Side-chain replacements in a nanobody against a Rhizobium DUF1902 protein

The target is a DUF1902 domain-containing protein from Rhizobium, shown here as what may be a single domain.

Target sequence: MKHASIVVRADWDEEAGVWVASSNDIDGLAIEAHTFEALKAKVAAAITDLFELNGFSSSLPEIPIHIMAGQIVRIPNPTC

The binder is a 116-residue nanobody.

Starting sequence: EVQLVESGGGLVQAGGSLRLSCAASGSFSSINTMGWYRQAPGKQRVVVASILSGGSTKYSNSVKGRFTISRDNAKNTVYLQMNSLKPEDTAVYYCWLLGGSLRLYWGQGTQVTVSS

Here is the predicted structure of the unmutated complex.
């Protein structure tokens, strides 16, 4: 395996009230969870299972997963 | 424990269509993701599409615009409508589910063969 790490984006879906994870490294995968902590665990589990299904082997003891979270917050305009 | 049963595979000519179904039974969280993998002969298993419990979807670039994933939460069933099929879509298609148990469940797979 030549990948140094797997990059996952986590976006908060305000309407659904869940975090949603996706990755360009695993094209087509999406995962949801109520909390960011649960999302991290689900992402790790899904990637582990996918690699095991594919017979992945690596000389590295661990595979880093970079999870980057984004959220928009809004404040009242203090000049109004 | 979760069981997944796929159906709908078969032989179809290039340009044709097939619809796959997968029914999930057993005990799992209402917050779950379902989807499809495929594995072509001699290749690794790759994600095709995912659908969240609320209906939001994600597709691999190889199938965008041709395949549509949908779900019926009342029946715990996921569907894959495959249009404009190409010989390179030939593979075993596996349904999968990720719920609250932190492990993937998947079915036995259904063969799709697209002839030129």
């Amino acid at each position: 395996m030549k990948h140094a790490s797997i990059v996952v984006r986590a976006d908060w879906d305000e309407e659904a009230g869940v975090w949603v994870a996706s990755s360009n490294d695993i094209d087509g995968l999406a995962i949801e969870a109520h909390t960011f902590e649960a999302l991290k665990a689900k992402v790790a589990a899904a990637i582990t299972d996918l690699f095991e299904l594919n017979g992945f082997s690596s000389s590295l003891p661990e595979i880093p997963i970079h999870i980057m979270a984004g959220q928009i917050v809004r404040i009242p305009n203090p000049t109004c | 424990e979760v069981q997944l049963v796929e159906s709908g595979g078969g032989l179809v000519q290039a340009g044709g269509s097939l619809r796959l179904s997968c029914a999930a039974s057993g005990s799992f969280s209402s917050i779950n993701t379902m989807g499809w993998y495929r594995q072509a002969p001699g290749k690794q298993r790759v994600v095709v599409a995912s659908i969240l419990s609320g209906g939001s979807t994600k597709y691999s670039n190889s199938v965008k615009g041709r395949f549509t994933i949908s779900r019926d939460n009342a029946k715990n069933t996921v569907y894959l409508q495959m249009n404009s099929l190409k010989p390179e879509d030939t593979a075993v298609y596996y349904c999968w589910l990720l719920g609250g148990s932190l492990r993937l469940y998947w079915g036995q797979g259904t063969q799709v063969t697209v002839s030129s």

The site runs from a target loop (D27 to A30) along a strand (I31, E32) to H34, and takes in a helical surface from A41 to N54. Numbering is sequential along each chain, with no antibody scheme applied. Every replacement is in the binder, and target residues are marked as such. All structures and binding effects here are model predictions, so experiments might show something different. Each mutant is built on and compared with the template, the best design so far.

1. I31D and G99D add two acids. In CDR1, I31 rests against target E32 and H34, while G99 in CDR3 only grazes target K42. The pair is expected to help, and this mutant becomes the template. D31 stays against target H34 and gains a salt bridge and a backbone hydrogen bond to target K42, whereas D99 remains peripheral. The new charge pair is a plausible cause, though neither replacement is tried alone.

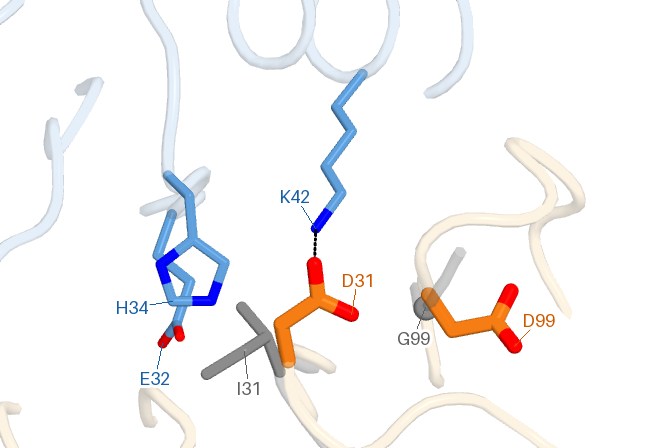
I31D and G99D near target E32, H34 and K42, with old side chains in gray, new ones in orange and target residues in blue. The close-ups each come from a single predicted structure, whose polar contacts are dashed; some don't hold up in repeat predictions, and the text doesn't count them.

2. T33S and S53D alter two small polar residues. T33 in CDR1 lightly brushes target A30, I31 and E32, and S53 in CDR2 makes two hydrogen bonds to target E32. Together they are expected to hurt badly. S33 bonds to the backbone of target E32, but D53 keeps only its backbone bond and brings a negative charge close to that glutamate. Repulsion probably contributes.

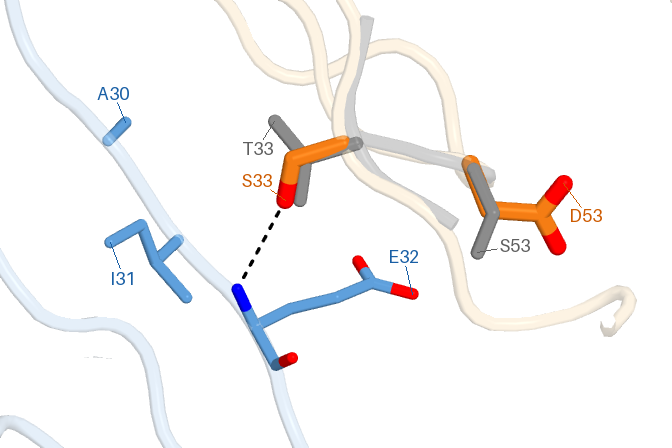
T33S and S53D beside target A30, I31 and E32.

3. T33Y and G54H put rings where T33 skims target A30 to E32 and G54, in CDR2, just reaches target E32. This mutant is expected to hurt greatly. No reliable binding arrangement emerges, so there are no new contacts to read. There may be too little room for one or both rings.

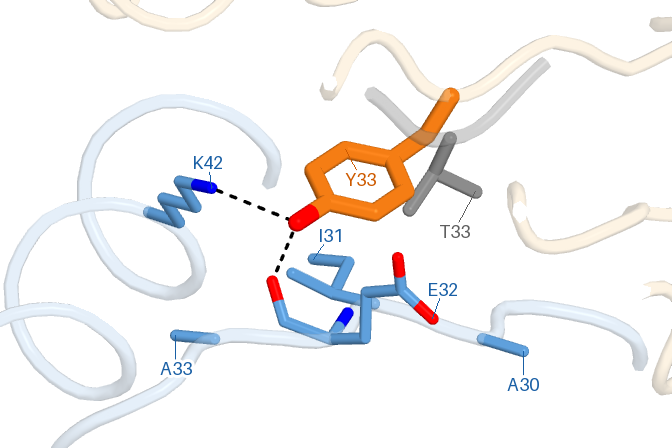
T33Y with target A30, I31, E32, A33 and K42.

4. L52I and D99E are conservative replacements. L52 in CDR2 lies across target V20, A30, I31 and E32, and D99 sits at the fringe of target K42. The combination is expected to hurt. I52 retains only target V20 and E32, E99 stays peripheral, and D31 loses its salt bridge. Binder K58 and N61 gain contacts with target S22 and D27, respectively, apparently without making up the loss. Isoleucine branches nearer the backbone than leucine, which may shift the fit.

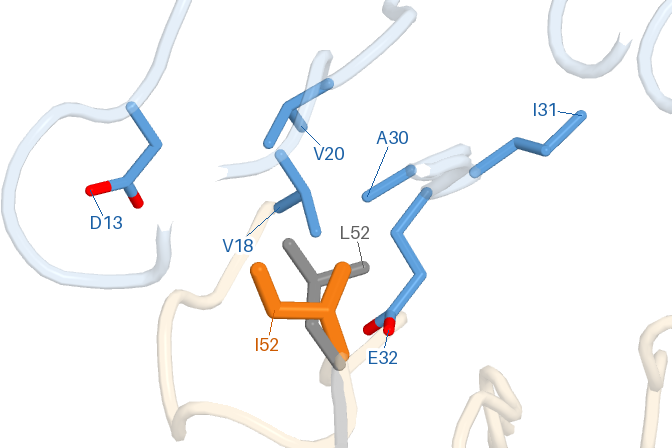
L52I among target D13, V18, V20, A30, I31 and E32.

5. T33H and K58Y introduce aromatic side chains. T33 has only slight contact with target A30 to E32, while K58 in CDR2 leans on target G28 and A30. Expect these to hurt considerably. The complex cannot be modelled with confidence, leaving it unclear whether crowding at 33 or loss of the flexible lysine matters more.

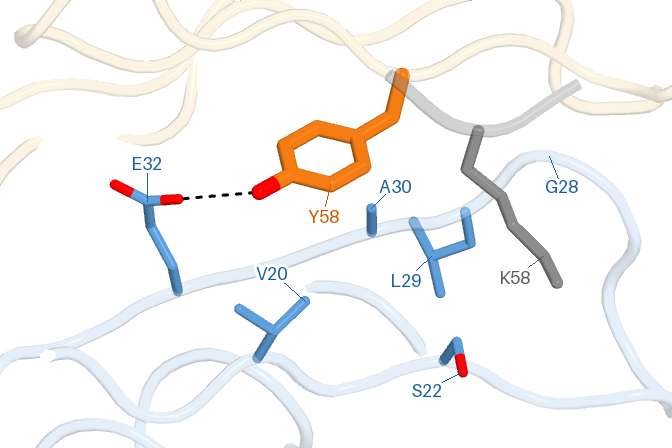
K58Y near target V20, S22, G28, L29, A30 and E32.

6. T33D is paired with L52I, changing the threonine beside target A30 to E32 and the leucine that covers those residues and target V20. The result is expected to hurt. I52 keeps all four contacts this time. D33 touches target I31, bonds to the backbone of target E32 and forms a salt bridge with target K42, but it lies near the charge of target E32, and D31 loses its own bridge. Binder K58 again reaches target S22. One charge pair seems to be traded for another, with repulsion added.

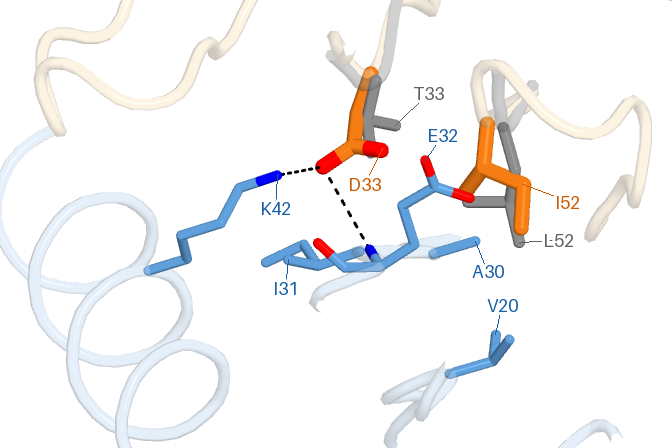
L52I and T33D with target V20, A30, I31, E32 and K42.

7. T33L and G100E enlarge two residues with marginal contacts, T33 by target A30 to E32 and G100, in CDR3, by target K42. They are expected to hurt severely. L33 settles against target I31 and E32, and E100 forms a salt bridge with target K42. Meanwhile D31 loses both bonds to that lysine and swaps its packing on target H34 for a hydrogen bond. The new contacts may come at the price of displacing CDR1.

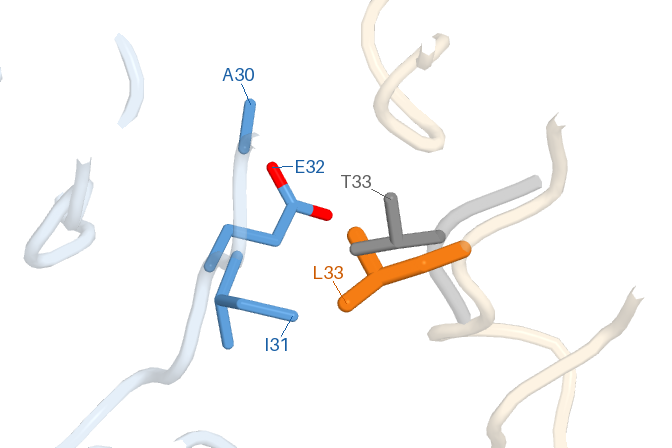
T33L beside target A30, I31 and E32.

8. T33I and G100L make the same two positions hydrophobic, where the template only brushes target A30 to E32 and K42. This too is expected to hurt a great deal, and no dependable complex is predicted. Extra bulk at 33, or loss of glycine's backbone freedom at 100, could be responsible.

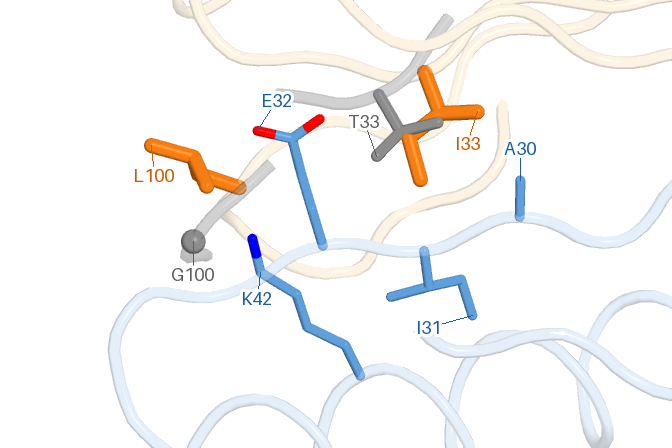
T33I and G100L with target A30, I31, E32 and K42.

9. D31N and L52R remove a negative charge and add a positive one. D31 touches target H34 and pairs with target K42, while L52 covers target V20 and A30 to E32. The mutant is expected to hurt sharply, and its placement is uncertain. Asparagine cannot form the salt bridge, and arginine probably suits the largely nonpolar patch under 52 poorly, despite the nearby glutamate.

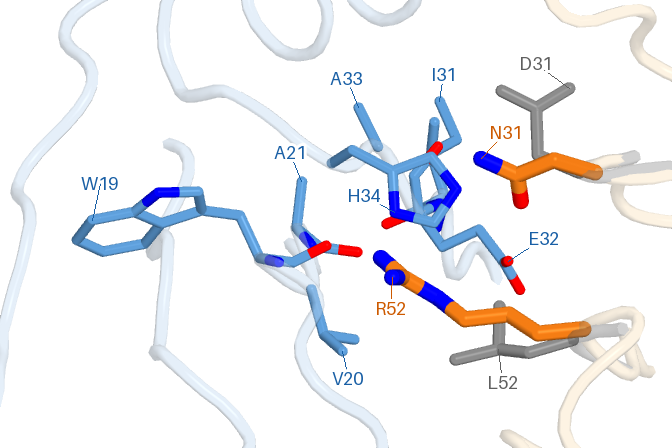
L52R and D31N laid onto the earlier design's pose, with target W19, V20, A21 and I31 to H34.

10. S50A and L102R affect CDR2 and CDR3. S50 hydrogen bonds to the backbone of target G28 and A30 and nestles against target L29, while L102 contacts target A41 and K42. These replacements are expected to hurt heavily, with no trustworthy structure to inspect. Alanine lacks the bonding hydroxyl, and arginine would put a positive charge near the target lysine.

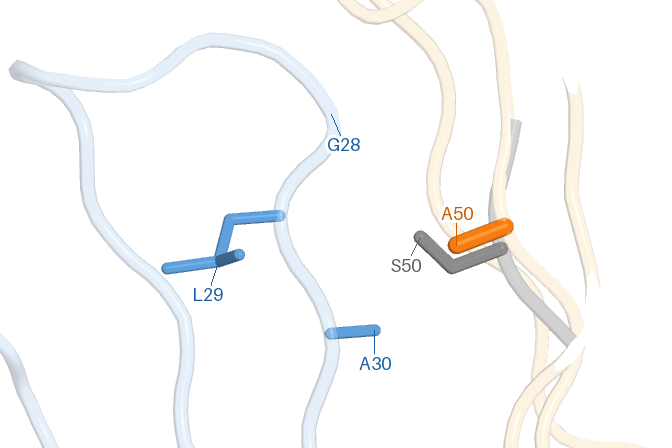
S50A at target G28, L29 and A30.

11. N32Y accompanies S50A. N32 in CDR1 makes only glancing contact with target E32, whereas S50 is bonded to the target backbone at G28 and A30. The pair is expected to hurt markedly, and the nanobody finds no convincing position. Two losses sharing S50A point toward the hydroxyl, although the tyrosine could also interfere.

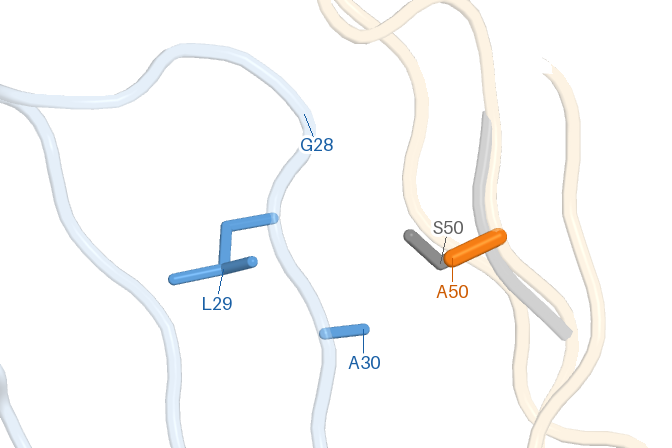
S50A next to target G28, L29 and A30.

12. T33S and S50G trim the threonine near target A30 to E32 and the serine bonded to target G28 and A30. They are expected to hurt substantially, and the binding geometry is unresolved. T33S still allowed a modelled complex in mutant 2, so suspicion falls on losing the serine side chain at 50.

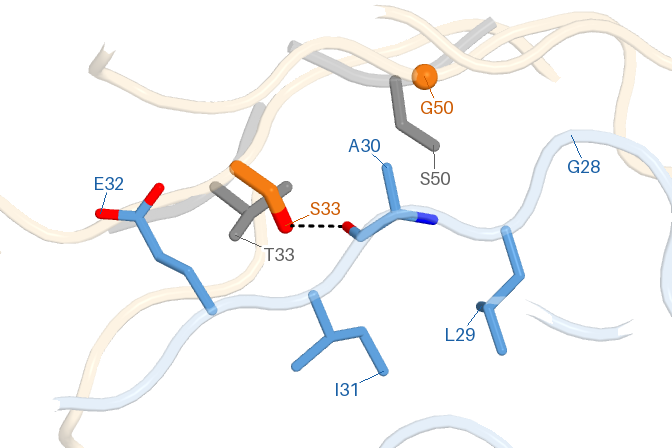
S50G and T33S along target G28 to E32.

13. G54S and L104V enlarge one residue and shorten another. G54 lies at the edge of target E32, and L104 in CDR3 presses on target D49. This combination is expected to help and becomes the new template. S54 lightly touches target A16 and E32, V104 keeps the contact with target D49, and framework W106 gains a hydrogen bond to that aspartate. The smaller valine may let the tryptophan approach, but the serine could share the credit.

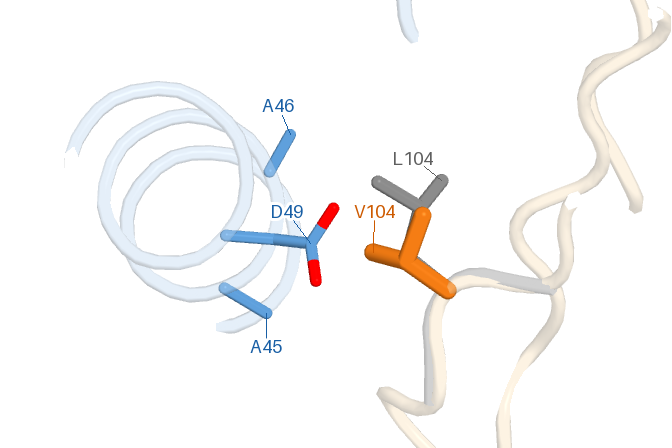
L104V beside target A45, A46 and D49.

14. L52A and Y59F each remove atoms from CDR2. L52 spans target V20 and A30 to E32, while Y59 scarcely meets target D27 and G28. The mutant is expected to hurt strongly. A52 reaches only target E32, and F59 remains marginal. Binder S54 gains a hydrogen bond to target E32 and K58 touches target L29, but these seem a poor exchange for leucine's hydrophobic coverage.

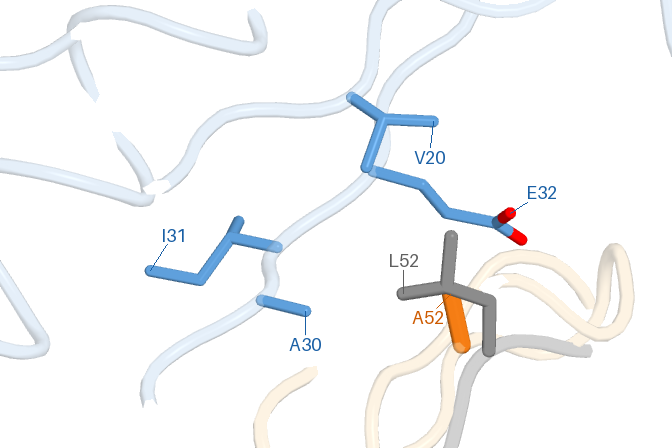
L52A with target V20, A30, I31 and E32.

15. L102I and V104K act along the target helix, where L102 meets target A41 and K42 and V104 meets target D49. They are expected to hurt by a wide margin. I102 keeps both contacts, and K104 touches target A45 and forms a salt bridge with target D49. W106 now rests against that aspartate without its hydrogen bond. Lysine may compete with the tryptophan, though the contacts do not explain so large a loss.

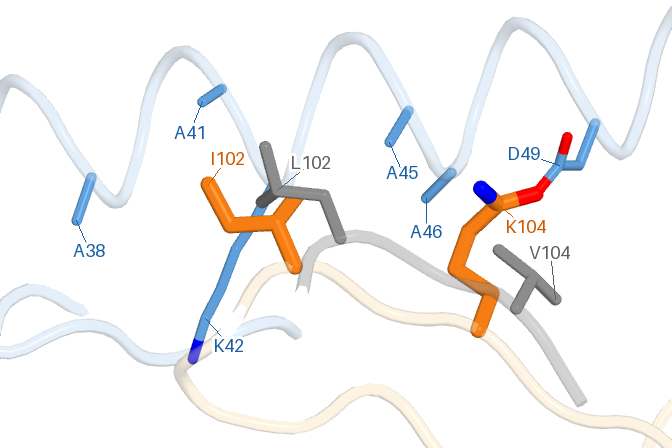
V104K and L102I along target A38, A41, K42, A45, A46 and D49.

16. S53D and L98F replace the serine bonded to target E32 and a CDR3 leucine lying against target I31 and K42. The replacements are expected to hurt seriously. F98 extends to target A45 and A46, and binder L102 and W106 pick up contacts with target A45 and D49, respectively. However, D53 loses both hydrogen bonds and sits near the like charge of target E32. As in mutant 2, repulsion is a likely cause, and the effect of phenylalanine alone is unknown.

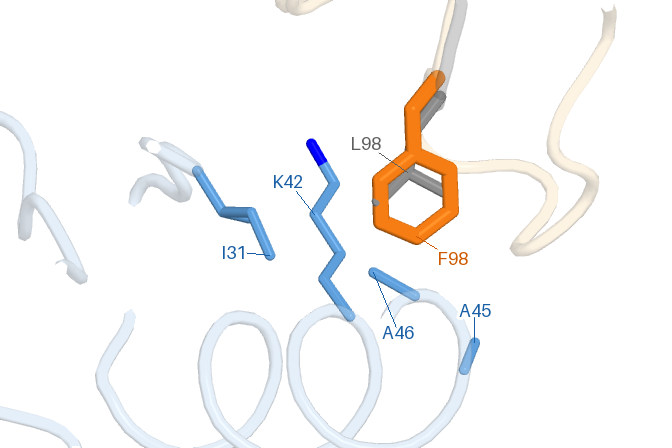
L98F among target I31, K42, A45 and A46.

17. L52R and V104T put polar side chains in place of the leucine over target V20 and A30 to E32 and the valine against target D49. The pair is expected to hurt badly, and no credible complex results. Threonine is close to valine in shape, so the arginine, shared with mutant 9, is the likelier cause.

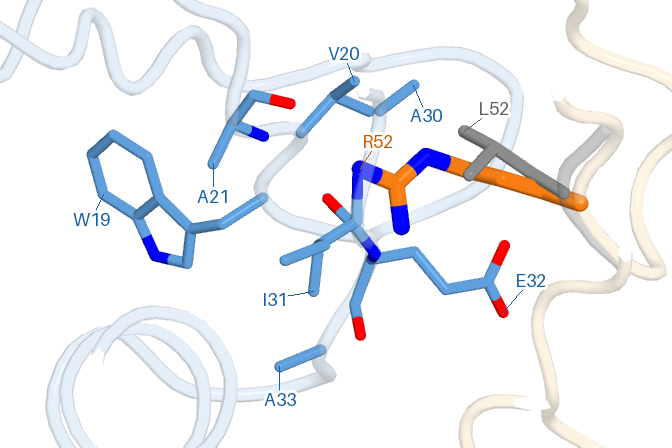
L52R laid onto the earlier design's pose, with target W19, V20, A21 and A30 to A33.

The best design overall is mutant 13, carrying I31D, G54S, G99D and L104V. It is predicted to bind far better than the starting nanobody, with moderate confidence in the modelled interface.

Final sequence: EVQLVESGGGLVQAGGSLRLSCAASGSFSSDNTMGWYRQAPGKQRVVVASILSSGSTKYSNSVKGRFTISRDNAKNTVYLQMNSLKPEDTAVYYCWLLDGSLRVYWGQGTQVTVSS

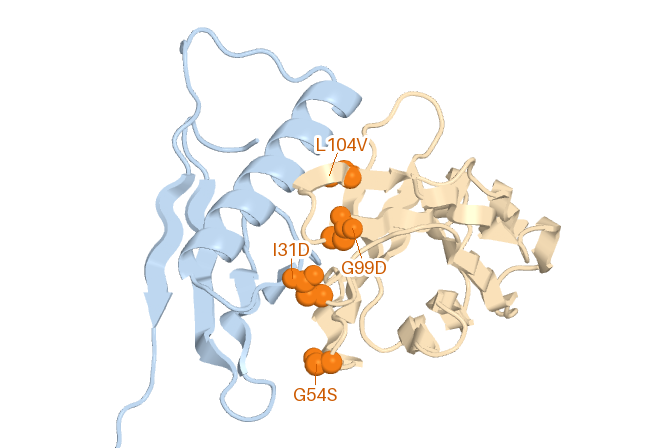
The final complex, with the target in pale blue, the binder in pale orange and side chains that differ from the start as orange spheres.

The predictions favor a binder that follows the target's loop and strand closely: serine at 50 to bond to the backbone of target G28 and A30, leucine at 52 to cover target V20 through E32's neighboring surface, and a neutral serine at 53 to bond to target E32. They keep threonine at 33, which bonds to the backbone of target E32 in the final model. Toward the helix, they favor aspartate at 31 paired with target K42, leucines at 98 and 102, and a compact valine at 104 beside W106 and its bond to target D49. Unvaried binder residues complete the interface, with Y37, Q44 and R45 around target L50 to F56, and V47 and W96 on target L29.

The predictions disfavor acids at 33 or 53 beside target E32, bulk at 33, loss of the hydroxyl at 50, and shrinking, reshaping or charging the leucine at 52. New salt bridges from 33, 100 or 104 all come with a lost existing bond and a worse predicted outcome. Because every mutant carries two replacements, these preferences for single positions remain inferences.